# Tuning an antibody against a BrnT family toxin

The target, a BrnT family toxin from the Terrabacteria group: MRYNFDWDPAKEKRNIRKHKLAFRQAATIFRDPDQISVYDEDHSENEDRWITIGIDRGGILRVVVHTFEQVDDNVCEIRIISARKATDSESNQYREKII

The starting antibody Fv: VH: EVKLVESGPELKKPGETVKISCKASGFTSTDYTNNWVKQAPGKGLKWMGWIKIATDKPTYADDFKGRFAFSLETSASTAYLQINNLKNEDTATYFCARGLPFVRPLTYWGQGTTLTVSS VL: DIVMTQAPATLSVTPGDRVSLSCRASQSVNGMLYWYQQKSHESPRLLLKYGKKLESGIPSRFSGSGSGSDFTLTINSVEPEDVGMYYCQNLLNLPYTFGGGTKLEIK

Folding the sequences together gives this model.
Amino acid sequence: MRYNFDWDPAKEKRNIRKHKLAFRQAATIFRDPDQISVYDEDHSENEDRWITIGIDRGGILRVVVHTFEQVDDNVCEIRIISARKATDSESNQYREKII
Amino acid sequence: EVKLVESGPELKKPGETVKISCKASGFTSTDYTNNWVKQAPGKGLKWMGWIKIATDKPTYADDFKGRFAFSLETSASTAYLQINNLKNEDTATYFCARGLPFVRPLTYWGQGTTLTVSS
Amino acid sequence: DIVMTQAPATLSVTPGDRVSLSCRASQSVNGMLYWYQQKSHESPRLLLKYGKKLESGIPSRFSGSGSGSDFTLTINSVEPEDVGMYYCQNLLNLPYTFGGGTKLEIK
Repeated sequence: MRYNFDWDPAKEKRNIRKHKLAFRQAATIFRDPDQISVYDEDHSENEDRWITIGIDRGGILRVVVHTFEQVDDNVCEIRIISARKATDSESNQYREKII
Repeated sequence: EVKLVESGPELKKPGETVKISCKASGFTSTDYTNNWVKQAPGKGLKWMGWIKIATDKPTYADDFKGRFAFSLETSASTAYLQINNLKNEDTATYFCARGLPFVRPLTYWGQGTTLTVSS
Repeated sequence: DIVMTQAPATLSVTPGDRVSLSCRASQSVNGMLYWYQQKSHESPRLLLKYGKKLESGIPSRFSGSGSGSDFTLTINSVEPEDVGMYYCQNLLNLPYTFGGGTKLEIK
């Protein structure tokens, strides 16, 4: 799958300030074969929003809020909205679904 | 263009083994899961389980733990369903289906393999 | 396991009718509910995502509603080509169970 990532630079600046995490680093969670994605029903009125938990390239478990659209059989477009480190509770949930 | 092509119809006797193949073409990613779905004659769809392409790790629904095995041959882009010790109740059409990245709906379906198990 | 219950089992209609098919989950599926159509002697095809969003290429007469554990597939004006089986599927938690299906037929 080819992932085309995009984001609002102003939102990325706020995310770096708040969470010390750039969206380019957060995007690497989509390479985690054990990532878990849940549709964000409450925030999907005007666009399809997802919450994905996965391990980034640096080995840190992240929670990423993003959109998702498949534009053809092998290409997906993802816009990152926010990203942070997973909590201990979220980390336990991630491990339990893998095991 | 992505495509799933299953092996042809099978006629078997109880106690035999069958191995159904699902050849994938046009997929450029290992992010997919390969799912197997059973449909007995005149019945609904029953999710049997999946195998994660990237990890080669199978997961089985409870009714399909035991006699059923999912496997991959990545060099041939092919998934397999093996059924051991065949029973008459295994008579069904078996679909392979692939979900897009993560826990997404079954977007791509094979044409189905009809298995008949009779004495 | 999340049990998916579909009703009615069979729905006999006249072309042009507005029809609704029910899918109820034994617990909330958080929008991870998907609808499939299977015509006679064919593989299933995806109709609706997230209980409400049409898959690309699906006619606009199909729509979905509901949330949590209760979902409805609506066909605003049934056409003869809509005959077949309709299944819902839970994709929130393993196992990814299907409903028992609703057969749509023309009188």

The site spanned target strands carrying Tyr3, Ser37, Tyr39, Trp50 and Gln70, plus nearby loops. VH covered target Met1, Tyr3, Pro33, Asp73 and Asn74, while VL met target Tyr39, Asp48 and Trp50. Antibody residues are marked VH or VL and numbered sequentially along each chain.

Every structure and binding outcome here was computed, not measured. Each mutant was built from, and compared with, the best design so far, called the reference.

## VL Asn30Phe/Asn93Glu

This mutant was predicted to be strongly affinity-lowering. VL Asn30 had hydrogen-bonded to the backbone of target Tyr39, which phenylalanine's side chain cannot do, while VL Asn93 only grazed target Lys97. No reliable pose emerged, leaving the cause open.

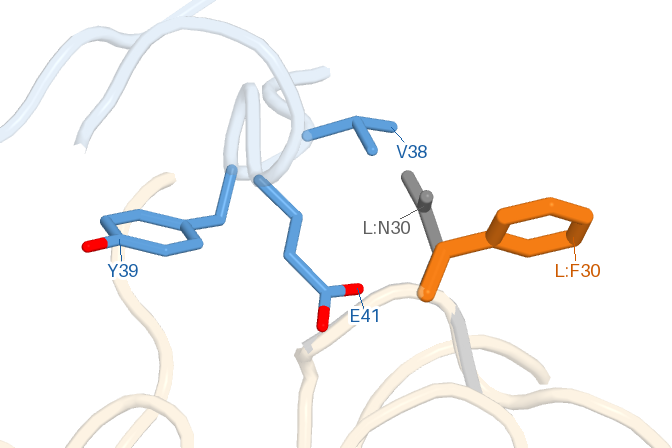
VL Asn30Phe near target Val38, Tyr39 and Glu41, with the old side chain gray, the new one orange and target residues blue. Only one of the repeated predictions is pictured each time, with dashes for its possible hydrogen bonds; the text follows the consensus of the predictions, so the two can differ.

## VH Pro101Asn/Leu106Phe

Against the reference, this pair won on predicted affinity and was carried forward. VH Pro101 had made no stable contact, whereas asparagine hydrogen-bonded to the backbone of target Pro33. That bond plausibly helped, though VH Phe106, despite making no steady contact, may have contributed.

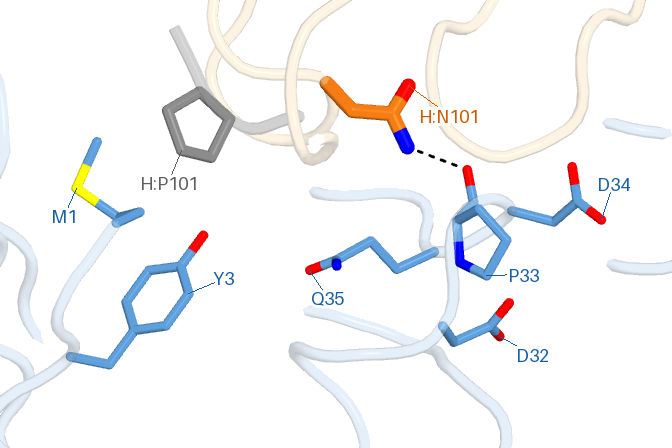
VH Pro101Asn near target Pro33, Asp34 and Gln35.

## VH Gly26Leu and VL Tyr34His

The modelled complex was likely looser with these swaps. The old residues had brushed target Asn74 and Trp50, respectively, and neither replacement held a contact. VH Thr28 also lost its hydrogen bonds to target Met1 and Asn74, suggesting a disturbed loop.

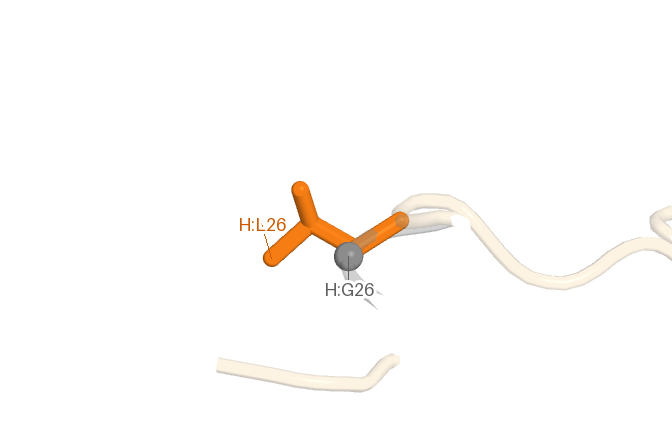
VH Gly26Leu, with no target residue close enough to draw.

## VH Leu100Tyr and VL Tyr50Trp

Relative to the reference, these swaps weakened the predicted interaction. VH Tyr100 kept leucine's packing against target Met1 and Phe68 and added a hydrogen bond to Tyr3, while VL Trp50 kept tyrosine's partners. However, VH Asn101 lost its bond to target Pro33, so the extra bulk may have displaced neighbours.

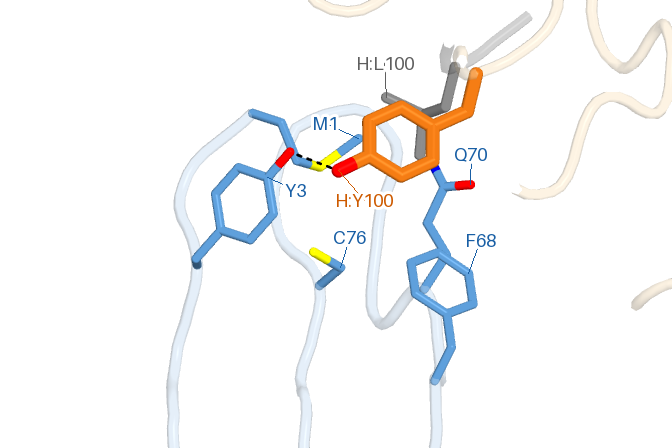
VH Leu100Tyr near target Met1, Tyr3 and Phe68.

## VH Phe102Arg and VL Tyr34Lys

The model suggested that this pair left affinity far lower, and it found no dependable pose. VH Phe102 had rested against target Phe30, Gln35, Ser37 and Phe68, a partly aromatic patch probably ill-suited to a charge. VL Tyr34 had only skimmed target Trp50.

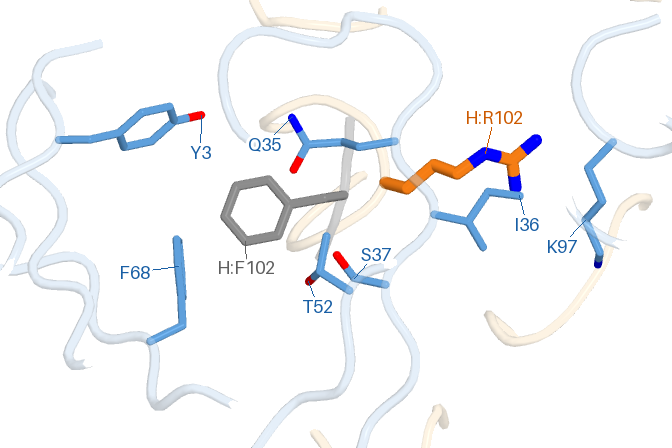
VH Phe102Arg near target Gln35, Ser37 and Phe68.

## VH Tyr108Phe and VL Gly31Ser

This mutant was predicted to be affinity-lowering. Without its hydroxyl, VH 108 still touched target Asp73 but lost the hydrogen bond. VL Ser31 gained a bond to target Glu41, while its neighbours VL Asn30 and Met32 lost their hold on target Tyr39.

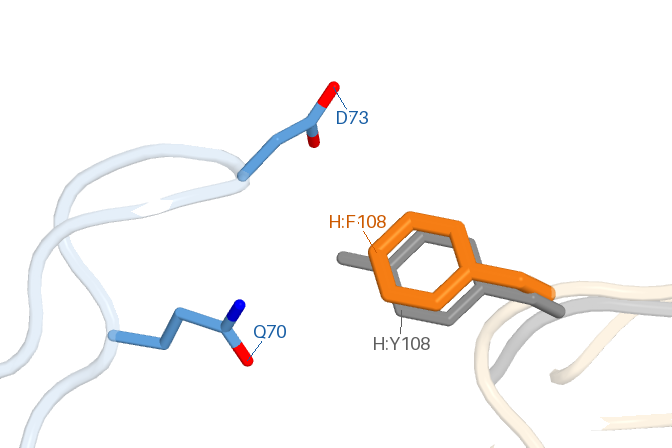
VH Tyr108Phe near target Gln70 and Asp73.

## VL Gly31Tyr/Asn93Tyr

This mutant lost to the reference on predicted affinity. VL Tyr31 leaned on target Glu41, which glycine had only grazed, and VL 93 still made no stable contact. VL Asn30 and Met32 again let go of target Tyr39, hinting that a side chain at VL 31 shifts the loop.

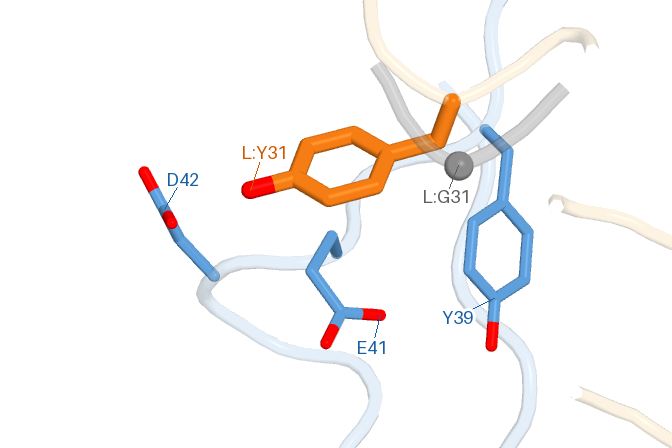
VL Gly31Tyr near target Tyr39, Glu41 and Asp42.

## VH Thr28Asn and VL Leu92Tyr/Asn93His

The modelled complex was likely tighter, and this mutant became the reference. VH Asn28 kept threonine's bonds to the backbone of target Met1 but packed against Asn74 instead of hydrogen-bonding to it. VL Tyr92 and His93 merely brushed target Val38 and Lys97. These small changes did not explain the gain.

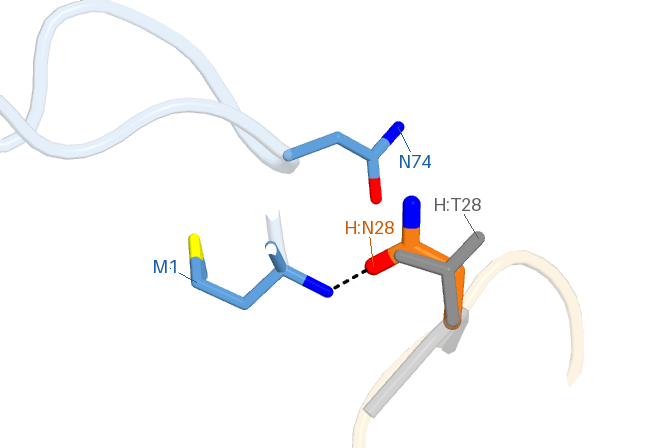
VH Thr28Asn near target Met1 and Asn74.

## VH Leu100Pro/Tyr108Leu

These swaps made the predicted interaction much weaker, with no reliable pose. They replaced both the leucine lying against target Met1 and Phe68 and the tyrosine bonded to target Asp73. Proline may also have distorted CDR-H3.

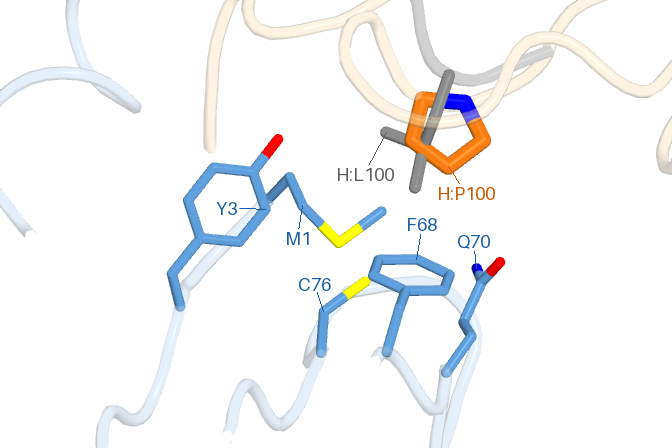
VH Leu100Pro near target Met1, Tyr3 and Phe68.

## VL Asn30Leu/Leu94Ser

The model suggested that this pair left affinity about where it was, so the reference stayed. VL Leu30 traded the bond to the backbone of target Tyr39 for packing against Val38, apparently an even exchange. VL 94 held no contact either way.

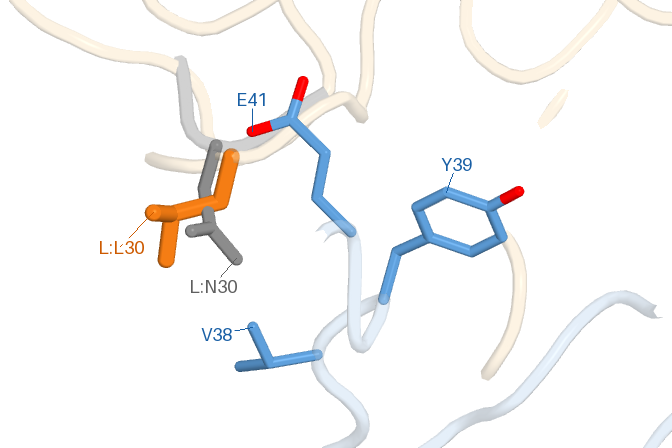
VL Asn30Leu near target Val38, Tyr39 and Glu41.

## VH Arg104His and VL Gly31Glu/Lys53Met

This mutant was predicted to be strongly affinity-lowering and gave no trustworthy pose. VH Arg104 had bonded to the backbone of target Ser37, and VL Lys53 had formed a salt bridge with target Asp48. Removing that bridge while placing a glutamate near target Glu41 probably suited this acidic region poorly.

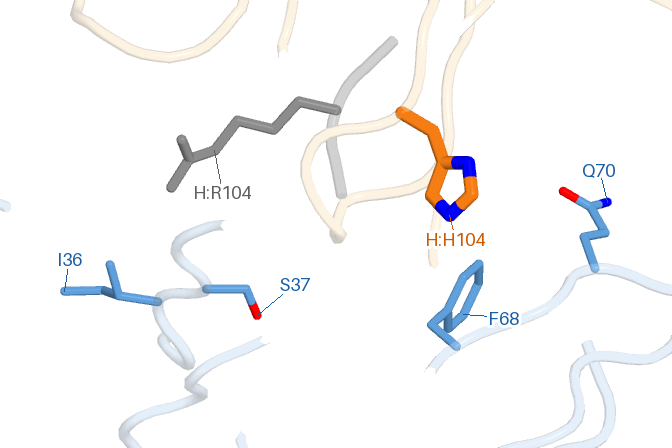
VH Arg104His near target Ile36, Ser37 and Phe68.

## VL Tyr50Trp/Lys53Tyr

Against the reference, this pair lost heavily on predicted affinity. VL Tyr50 had packed against target Tyr39, Asp48 and Trp50. Tryptophan had managed the same earlier, so the absence of a credible pose here cast suspicion on losing VL Lys53 and its salt bridge.

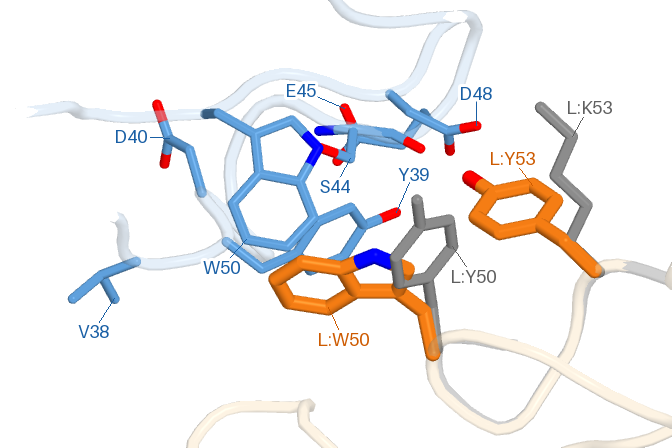
VL Tyr50Trp/Lys53Tyr laid onto the earlier design's pose, near target Tyr39, Asp48 and Trp50.

## VH Ser29Leu and VL Gly31His

The modelled complex was likely far looser. VH Leu29 gave up serine's contact with target Met1. VL His31 reached target Glu41, but VL Asn30 once more lost its bond to target Tyr39.

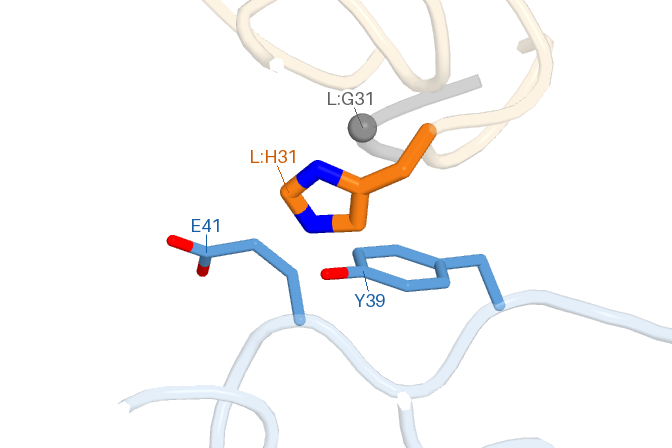
VL Gly31His near target Tyr39 and Glu41.

## VH Tyr32Phe/Leu100Phe/Tyr108Phe

Relative to the reference, these swaps greatly weakened the predicted interaction. VH Phe100 extended leucine's packing to target Gln70 and Cys76, but VH 32 and 108 both lost their hydrogen bonds to target Asp73. The added packing apparently could not replace those hydroxyls.

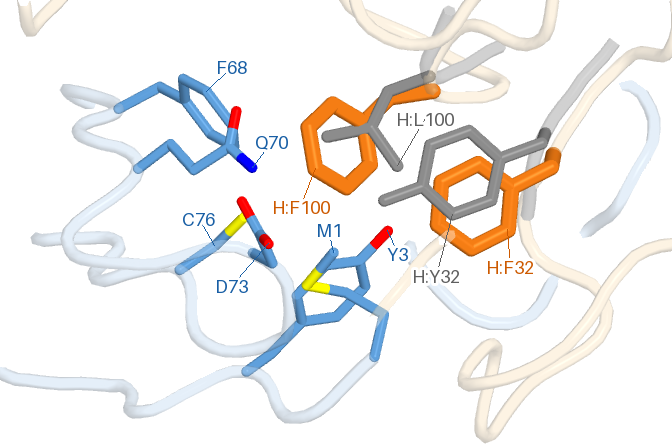
VH Leu100Phe and Tyr32Phe near target Met1, Phe68, Gln70 and Asp73.

## VH Ser29Leu and VL Asn30Ser

The model suggested that affinity stayed roughly level, and the reference was kept. VL Ser30 preserved asparagine's bond to target Tyr39, while VH Leu29 again lost touch with target Met1. Since Ser29Leu was tolerated here, VL Gly31His looked the likelier cause of the earlier drop.

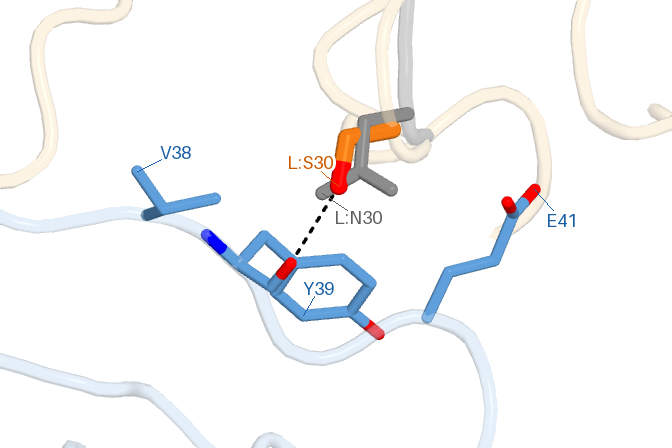
VL Asn30Ser near target Val38, Tyr39 and Glu41.

## VL Asn30Lys/Gly31Phe

This mutant was predicted to be strongly affinity-lowering. VL Phe31 packed against target Tyr39 and Glu41, but VL Lys30 held no contact and VL Met32 came away from Tyr39. The ring probably crowded out its neighbours.

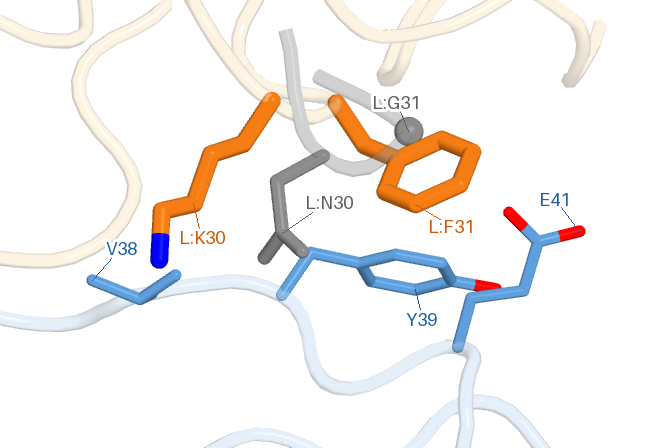
VL Gly31Phe and Asn30Lys near target Val38, Tyr39 and Glu41.

## VH Phe102Val/Pro105Ser

This pair beat the reference on predicted affinity and replaced it. VH Val102 kept phenylalanine's contacts with target Tyr3, Gln35 and Phe68 and exchanged Ser37 for Phe30, while VH 105 still made no steady contact. VH Asp31 gained a salt bridge to target Arg31, so either swap may have let the loops settle better.

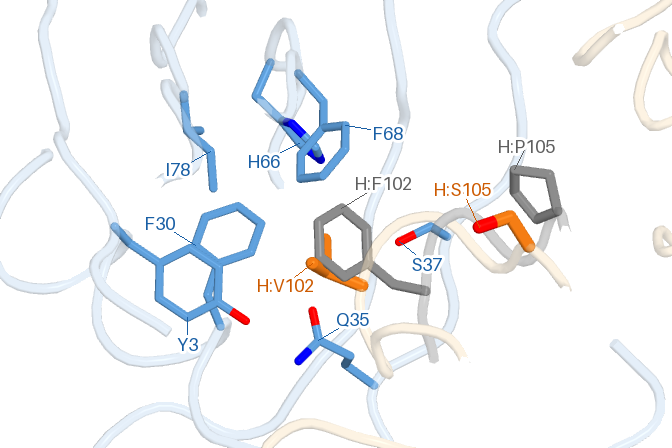
VH Phe102Val and Pro105Ser near target Tyr3, Phe30, Gln35 and Phe68.

## VH Ser29Gly/Asn34Asp

The modelled complex was likely tighter, and both swaps were kept. VH Gly29 lost serine's bond to target Met1, but VH Asn28 regained a backbone-to-backbone bond with that residue, perhaps through added flexibility. VH 34 held no contact before or after, leaving its role unclear.

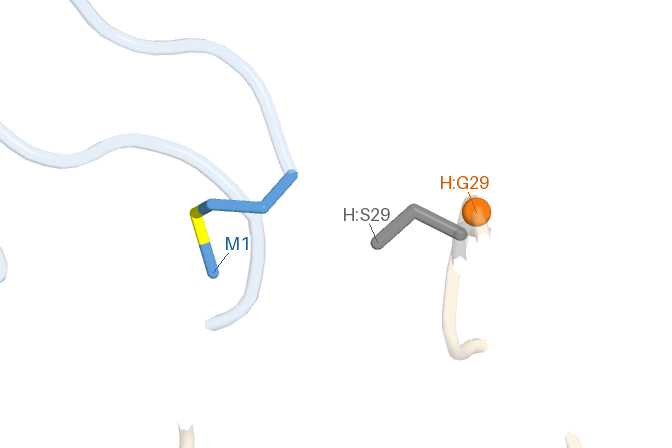
VH Ser29Gly near target Met1.

## The final design

That last mutant was the best overall, with a confidently modelled interface and far better predicted binding than the start. It carried VH Thr28Asn/Ser29Gly/Asn34Asp/Pro101Asn/Phe102Val/Pro105Ser/Leu106Phe and VL Leu92Tyr/Asn93His.

Its sequence: VH: EVKLVESGPELKKPGETVKISCKASGFNGTDYTDNWVKQAPGKGLKWMGWIKIATDKPTYADDFKGRFAFSLETSASTAYLQINNLKNEDTATYFCARGLNVVRSFTYWGQGTTLTVSS VL: DIVMTQAPATLSVTPGDRVSLSCRASQSVNGMLYWYQQKSHESPRLLLKYGKKLESGIPSRFSGSGSGSDFTLTINSVEPEDVGMYYCQNLYHLPYTFGGGTKLEIK

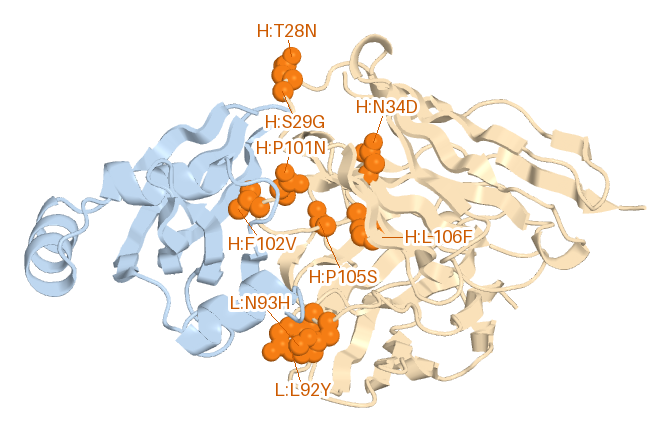
The whole final complex, with the target pale blue, the binder pale orange and side chains that differ from the start as orange spheres.

## What this target wants

The predictions favored modest hydrophobic side chains at the centre: VH Leu100 against target Met1 and Phe68, and VH Val102 against target Tyr3, Phe30 and Phe68. Around them, they favored hydrogen bonds from VH Asn28 to target Met1 and Asn74, VH Arg104 to the target Ser37 backbone, and the VH Tyr108 hydroxyl to target Asp73.

In VL, they favored Met32 and Tyr50 against target Tyr39 and Trp50, a positive Lys53 opposite target Asp48, and glycine at 31. VL 30 tolerated asparagine, serine or leucine.

Swaps always came in groups, so the warnings are inferences. The predictions argued against any of the side chains tried at VL 31, rings at VH 100, a charge at VH 102, and giving up the polar contacts with target Asp48 or Asp73.